# Residue replacements in a nanobody against a Parabacteroides winged helix-turn-helix protein

The starting design was a 116-residue nanobody (VHH), modelled against a largely helical surface of a winged helix-turn-helix domain-containing protein from Parabacteroides. All structures and outcomes were computed rather than measured, and real binding may differ.

Target sequence: MTKGTIGLNAGTIRNLLLDGGCWSLEELKKATSLCEADLWSAIGWLARENMIQITSAKSQIAFCPGMNFSY

Starting nanobody: EVQLVESGGGLVQAGGSLRLSCAASGSIGSILGMGWYRQAPGKQRVVVASIYLGDLTRYSNSVKGRFTISRDNAKNTVYLQMNSLKPEDTAVYYCWLLDVLNNEYWGQGTQVTVSS

Backbone model:
Amino acid sequence: MTKGTIGLNAGTIRNLLLDGGCWSLEELKKATSLCEADLWSAIGWLARENMIQITSAKSQIAFCPGMNFSY
Amino acid sequence: EVQLVESGGGLVQAGGSLRLSCAASGSIGSILGMGWYRQAPGKQRVVVASIYLGDLTRYSNSVKGRFTISRDNAKNTVYLQMNSLKPEDTAVYYCWLLDVLNNEYWGQGTQVTVSS
Repeated sequence: MTKGTIGLNAGTIRNLLLDGGCWSLEELKKATSLCEADLWSAIGWLARENMIQITSAKSQIAFCPGMNFSY
Repeated sequence: EVQLVESGGGLVQAGGSLRLSCAASGSIGSILGMGWYRQAPGKQRVVVASIYLGDLTRYSNSVKGRFTISRDNAKNTVYLQMNSLKPEDTAVYYCWLLDVLNNEYWGQGTQVTVSS
């Protein structure tokens, strides 16, 4: 896995978040066909930039647009 | 390069149904997702429904149970069946396509008007 690949996967997840909603890890896996390692690497990139917000409710993790997300 | 052509919009009375279609043509790469957004007068364009790899579907809360998104992969076509239409569904409906290289494509829009 390269830095360029992580950047591409981050862009894909960012584009999924354009619908303004929250996504589960399973939904992201289905929509992208990426394994969990690749998803978490890209999520880490987005989280560092505050483009994604990682929330937890009822022991379920959700990925939502973060404070710096722009539509 | 990629062109999205919507059809099926029109004027309908509240409680009625419409079916939107959107066909993608041109230099289409691998498709990640397709869907529908809508924009009412004076409002922002917002998601209505989308469908992704693995047949993952997503709906806005305002249309759940009334609208159904589906696709025909052989024709690169997405459909939106809209039932139990309400005046608040009145908007221009835009087809949307996202490919695996993160290119976004938008249709020109089709008007849906729901009269009371």

Residues are numbered sequentially along each chain, not by an antibody scheme. In the binder's CDR2, Y52 lay against target L16, W23 and A31, L53 against target A31, and L56 against target W23, E27 and K30. Binder R58 formed salt bridges with target D19 and E27, hydrogen-bonded to the C22 backbone and rested on W23. In CDR3, L98 met target N15, while N102 hydrogen-bonded to target T12 and the L8 backbone. Framework residue V47 touched target D19.

## CDR1, CDR2 and the target's K30 to S33 segment

The first variant changed S to N at position 30 and G to N at position 54. What these replacements did was boost predicted binding greatly. Binder position 30 had no lasting target contact in either form. G54 had only grazed target K30, whereas N54 lay against it and hydrogen-bonded to its backbone and to target S33. Binder L53 also gained a backbone-to-backbone hydrogen bond with target A31 and contact with T32. The contacts pointed to N54, though neither change was tested alone. Both were carried forward in the current lead.

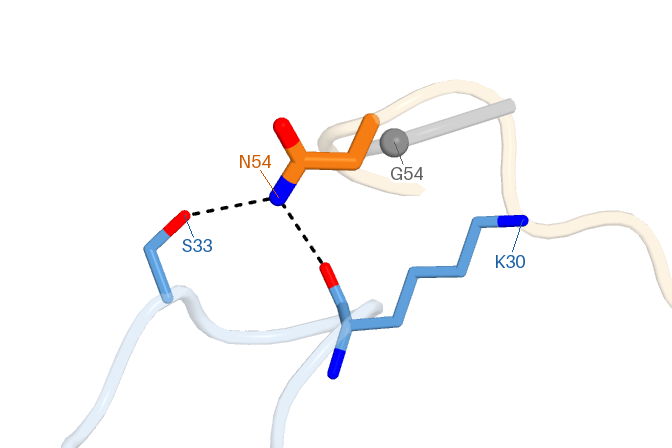
G to N at position 54, with the old side chain in gray, the new one in orange, and target K30 and S33 in blue. Here and below, any dashes link polar atoms that lie close in one sampled model; only those that persist from model to model count as bonds in the text.

Replacing L with F at position 32 and L with W at position 53 seemed highly unfavorable to modelled binding. Binder L32 had lightly touched target T12, L16, A31 and T32, and L53 had fitted against the last two. The variant could not be placed reliably. The aromatic rings may have been too bulky for this shared patch.

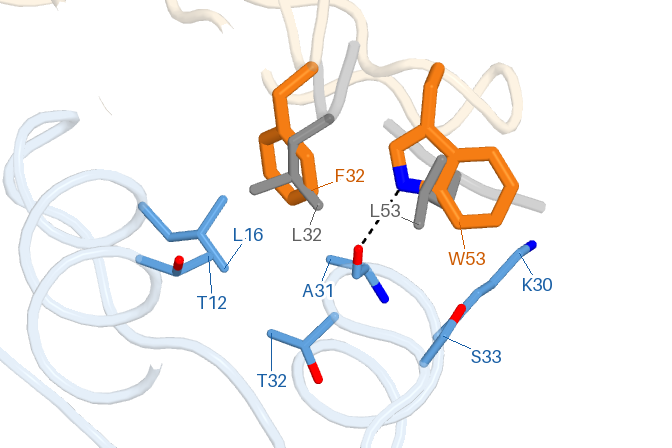
L to F at position 32 and L to W at position 53, near target T12, L16, A31 and T32.

With L to Y at position 53 and R to K at position 58, computed affinity declined sharply relative to the current lead. Y53 lay on target S33, giving up leucine's contacts with A31 and T32. K58 still reached target W23 and E27, but no longer D19 or C22. Either loss could have contributed.

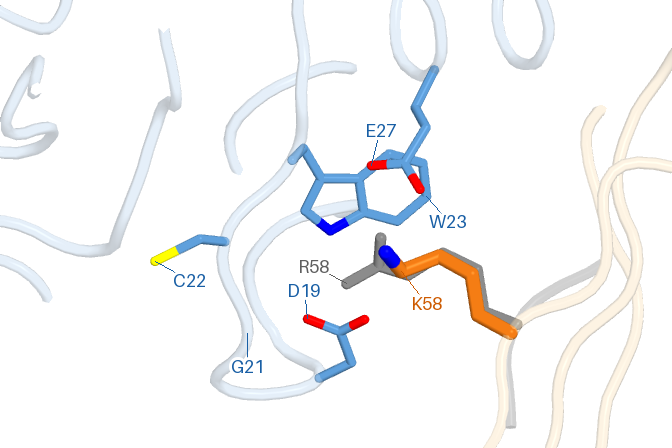
R to K at position 58, with target D19, C22, W23 and E27.

The effect of L to M at position 32 was to reduce predicted binding. M32 settled against target T12, but the backbone hydrogen bond between binder L53 and target A31 disappeared. The longer side chain may have nudged CDR2 out of position.

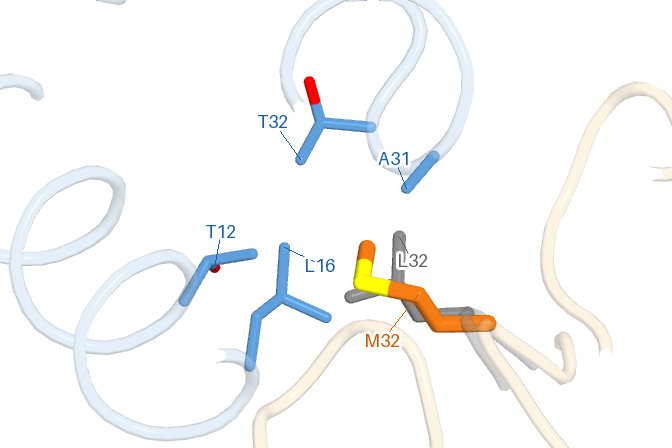
L to M at position 32, beside target T12, L16, A31 and T32.

## The CDR2 face and CDR3 hydrogen bonds

Placed in the current lead, L to E at position 53 with N to Y at position 102 appeared very unfavorable to predicted binding. No dependable pose emerged. Binder N102 had hydrogen-bonded to target T12 and N15 and to the L8 and T12 backbones, a network that tyrosine would be unlikely to reproduce. Glutamate put a charge where leucine had covered target A31 and T32. The two effects could not be separated.

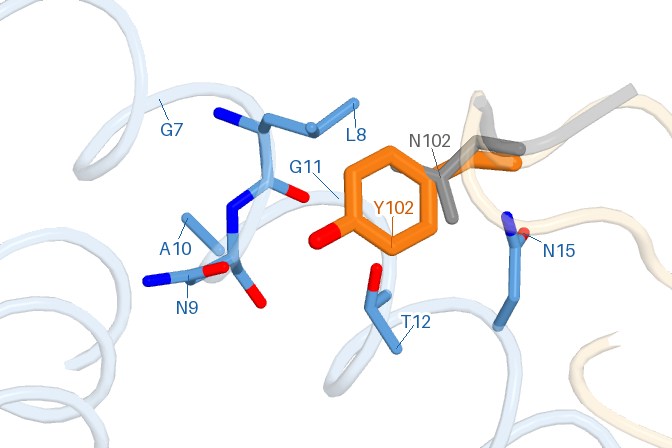
N to Y at position 102, overlaid on the earlier design's pose, with target L8, G11, T12 and N15.

In silico, affinity declined with R to K at position 58 alone. Lysine kept the contacts with target C22, W23 and E27 but lost the salt bridge to D19, and binder L53 lost its backbone bond to target A31. A positive charge was apparently not enough, probably because arginine's broad guanidinium group could span both acidic residues.

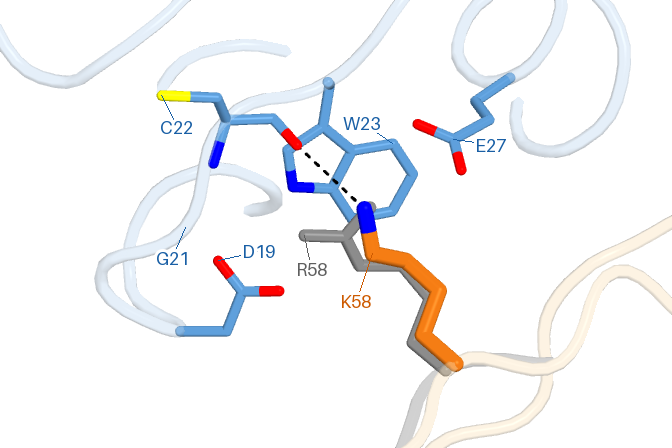
R to K at position 58, among target D19, G21, C22, W23 and E27.

What R to P at position 58 and E to D at position 104 did was cut expected binding severely. The resulting complex was uncertain. Proline could not supply arginine's salt bridges and might have distorted the backbone. Binder E104 had only brushed target L18, making position 58 the likelier cause, although this was not isolated.

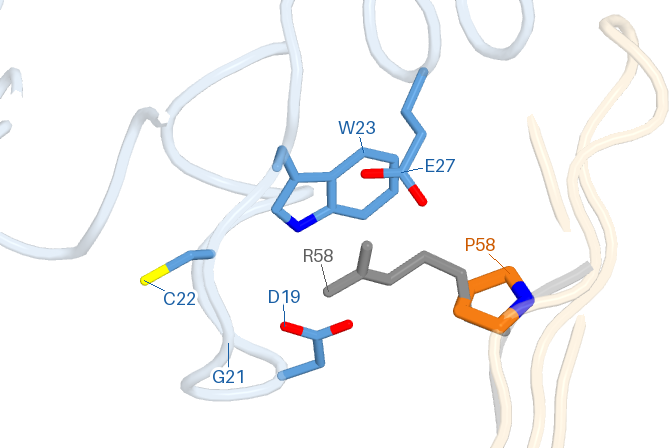
R to P at position 58, superimposed on the earlier design's pose, with target D19, W23 and E27.

Changing L to V at position 56 and T to I at position 57 seemed inconsequential for predicted binding. V56 retained target W23, K30 and A31 but fell short of E27, and binder position 57 made no stable contact before or after. The backbone bond from binder L53 to target A31 was lost, suggesting that this bond alone did not decide outcomes. Neither replacement was kept.

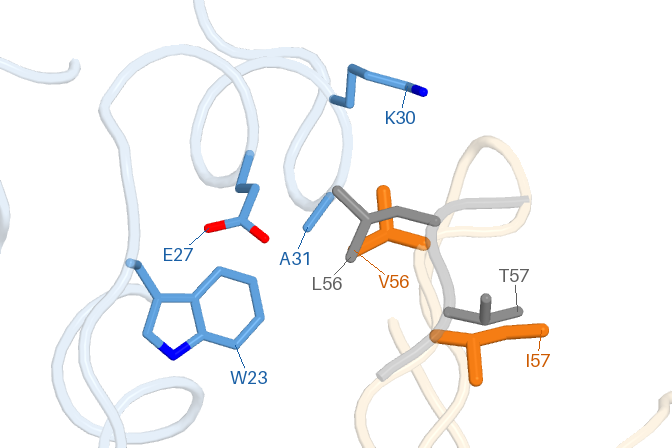
L to V at position 56 and T to I at position 57, with target W23, E27, K30 and A31.

For L to T at position 53, computed affinity fell below that of the current lead. T53 touched target A31 and hydrogen-bonded to its backbone, but no longer covered T32. Binder N102 gained packing against target N15 while losing its bond to L8 and its packing against T12. Leucine's larger nonpolar surface may have helped seat both loops.

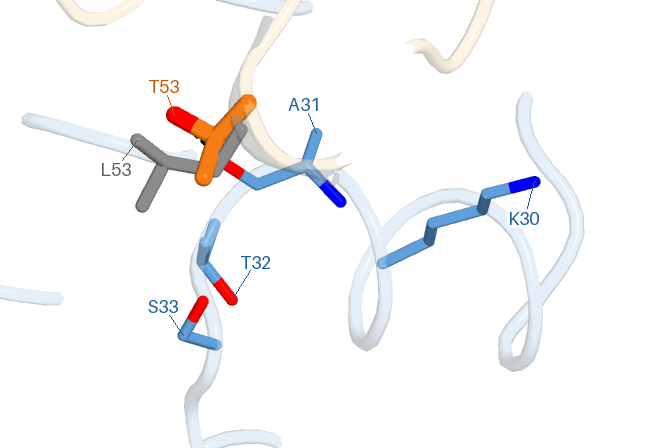
L to T at position 53, beside target K30, A31, T32 and S33.

## The surface around target L16, W23 and A31

Together, L to F at position 32 and Y to E at position 52 greatly reduced predicted binding. No reliable arrangement was found. Binder Y52 had covered target L16, W23 and A31, a nonpolar patch that would be expected to suit glutamate poorly, but F32 could also have been responsible.

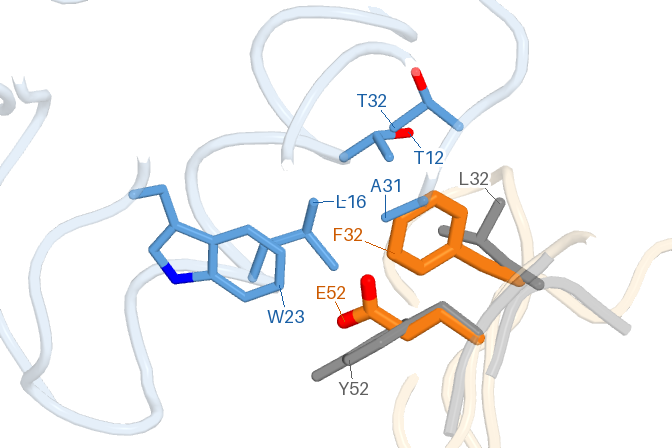
L to F at position 32 and Y to E at position 52, overlaid on the earlier design's pose, with target T12, L16, W23 and A31.

The pairing of G to P at position 29 with L to H at position 56 appeared favorable to modelled binding. P29, like glycine, made no persistent target contact, and H56 met the same target residues as leucine: W23, E27, K30 and A31. The contacts therefore did not explain the gain. Proline may have stiffened CDR1, or histidine may have better suited its aromatic and charged neighbors. Both replacements entered the current lead.

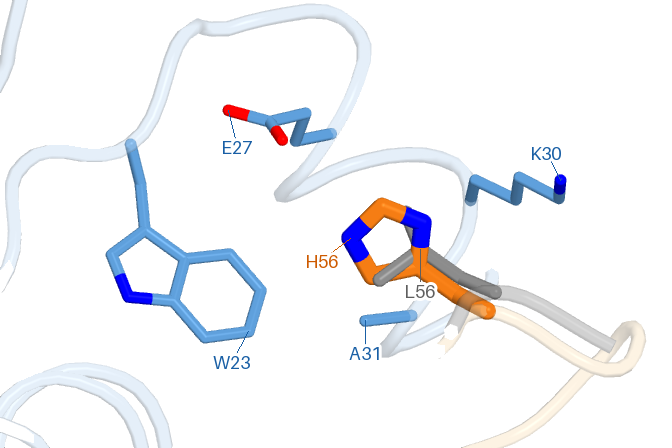
L to H at position 56, with target W23, E27, K30 and A31.

In silico, the variant with L to F at position 32 and L to V at position 53 had far lower affinity than the current lead. Its pose was too uncertain to assign contacts. Valine may have been too short to cover target A31 and T32, but F32 was again a competing explanation.

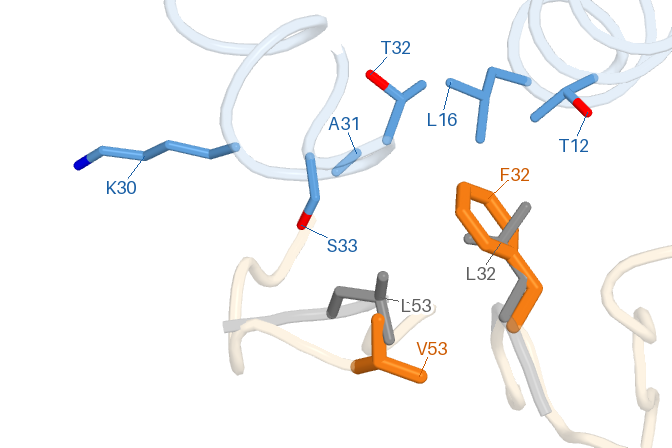
L to F at position 32 and L to V at position 53, near target T12, L16, A31 and T32.

## Polar contacts of CDR2 and their surroundings

The net effect of R to K at position 58 and L to Y at position 98 was a large drop in predicted binding. The nanobody had no well-defined placement. Lysine alone had cost less in an earlier lead, so a bulky ring where binder L98 had met target N15 probably added to the penalty.

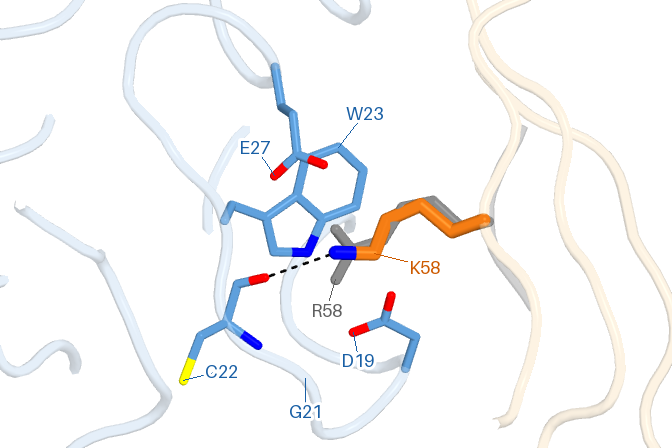
R to K at position 58, near target D19, C22, W23 and E27.

Introducing L to S at position 53 and H to L at position 56 seemed strongly unfavorable to computed binding. S53 touched target A31 and bonded to its backbone but, like threonine, lost T32. The restored L56 contacted the same residues as histidine. The result fitted a preference for leucine at position 53, although the reversion could have shared the cost.

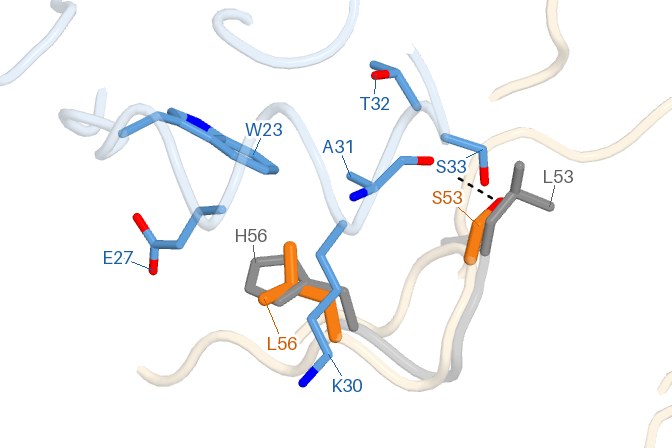
L to S at position 53 and H to L at position 56, with target W23, E27, A31 and T32.

With N to D at position 54, predicted affinity fell far below that of the current lead. D54 still lay against target K30 but lost the hydrogen bonds to its backbone and to target S33. Aspartate resembles asparagine in shape but is charged and lacks the amide donor, so hydrogen bonding was probably central to this position's contribution.

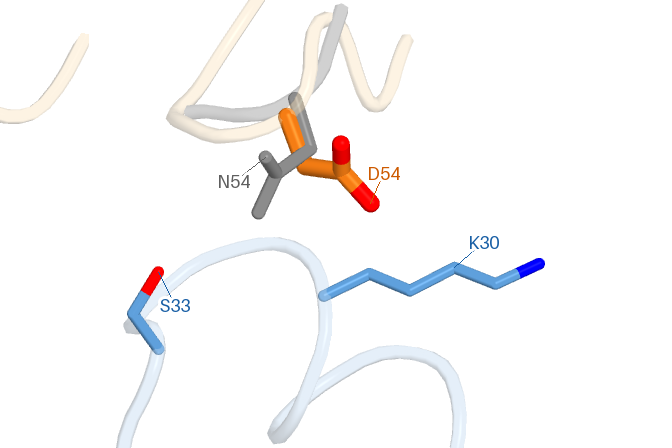
N to D at position 54, beside target K30 and S33.

What R to M at position 58 and E to T at position 104 did was weaken modelled binding markedly. No trustworthy pose was obtained. Methionine kept a long side chain but offered no charge to target D19 and E27, a plausible cause. Binder E104 had only skimmed target N15 and L18, and its share remained unresolved.

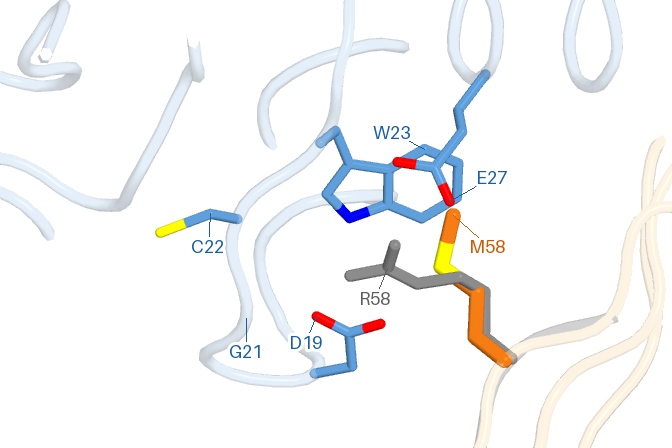
R to M at position 58, laid over the earlier design's pose, with target D19, W23 and E27.

## Along the target helix from T12 to L18

On its own, L to F at position 32 appeared highly unfavorable to predicted binding. F32 pressed against target T12, L16, A31 and T32, which leucine had only lightly touched. As with methionine, closer contact accompanied a poorer outcome, suggesting limited room. This replacement might have accounted for much of the loss in the paired variants containing it.

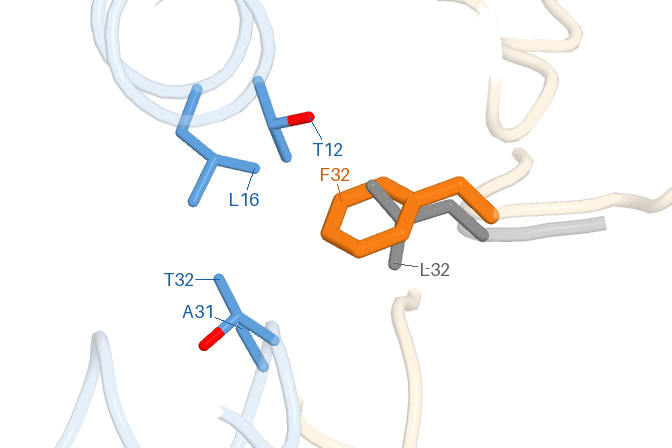
L to F at position 32, among target T12, L16, A31 and T32.

In silico, E to K at position 104 improved affinity over the current lead. Glutamate had made only marginal contact with target N15 and L18. Lysine lay near target R14, where like charges would ordinarily repel, so the contacts did not account for the improvement. K104 was carried forward.

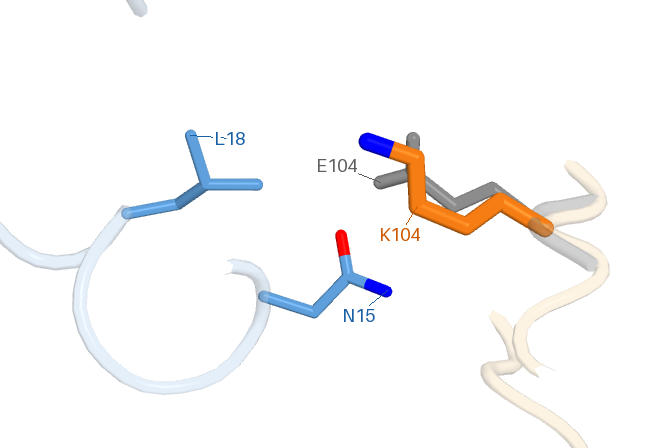
E to K at position 104, with target N15 and L18.

Combining R to K at position 58 with L to H at position 98 sharply reduced expected binding. The binding geometry could not be established. Lysine had previously failed to reach target D19, and histidine may have fitted against target N15 less well than leucine, but position 98 was never varied alone.

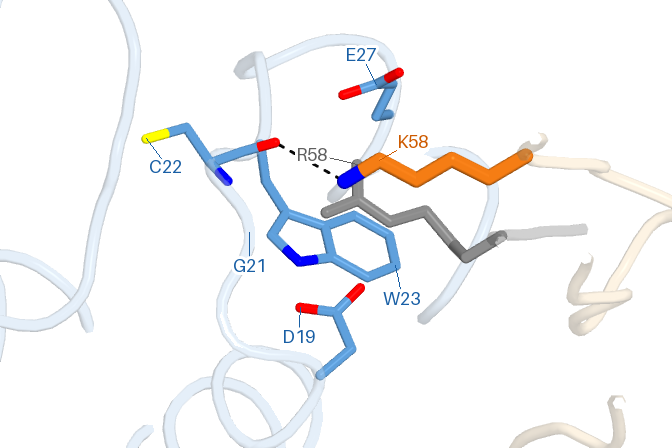
R to K at position 58, shown with target D19, C22, W23 and E27.

## The overall interface

The best design was the variant that introduced K104, and its predicted binding was far better than that of the starting nanobody. It carried G to P at position 29, S to N at position 30, G to N at position 54, L to H at position 56 and E to K at position 104. Its interface was modelled with confidence.

Final nanobody: EVQLVESGGGLVQAGGSLRLSCAASGSIPNILGMGWYRQAPGKQRVVVASIYLNDHTRYSNSVKGRFTISRDNAKNTVYLQMNSLKPEDTAVYYCWLLDVLNNKYWGQGTQVTVSS

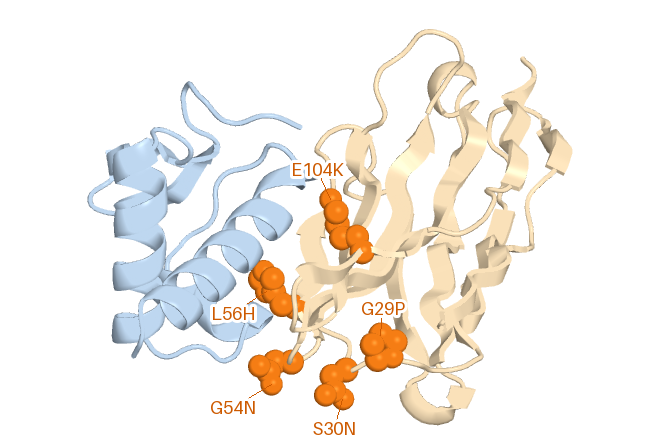
The whole final complex, with the target in pale blue, the binder in pale orange and side chains that differ from the start as orange spheres.

The predictions favored an interface carried mainly by CDR2. They preferred arginine at position 58 to span target D19 and E27, leucine at 53 to cover target A31 and T32, and a neutral amide at 54 to bond with target S33 and the K30 backbone. Position 56 accepted leucine, valine or histidine against target W23, K30 and A31, with histidine favored in combination with P29. Lysine was preferred to glutamate at 104, for no evident structural reason. The binder's aromatic Y52, aliphatic L98 and hydrogen-bonding N102 supported the interface, although they were varied only in pairs with other positions.

The predictions argued against phenylalanine or methionine at binder position 32, small polar residues at 53, aspartate at 54 and even lysine at 58. Paired variants also cautioned, less directly, against rings at 53, 98 or 102 and acidic side chains at 52 or 53.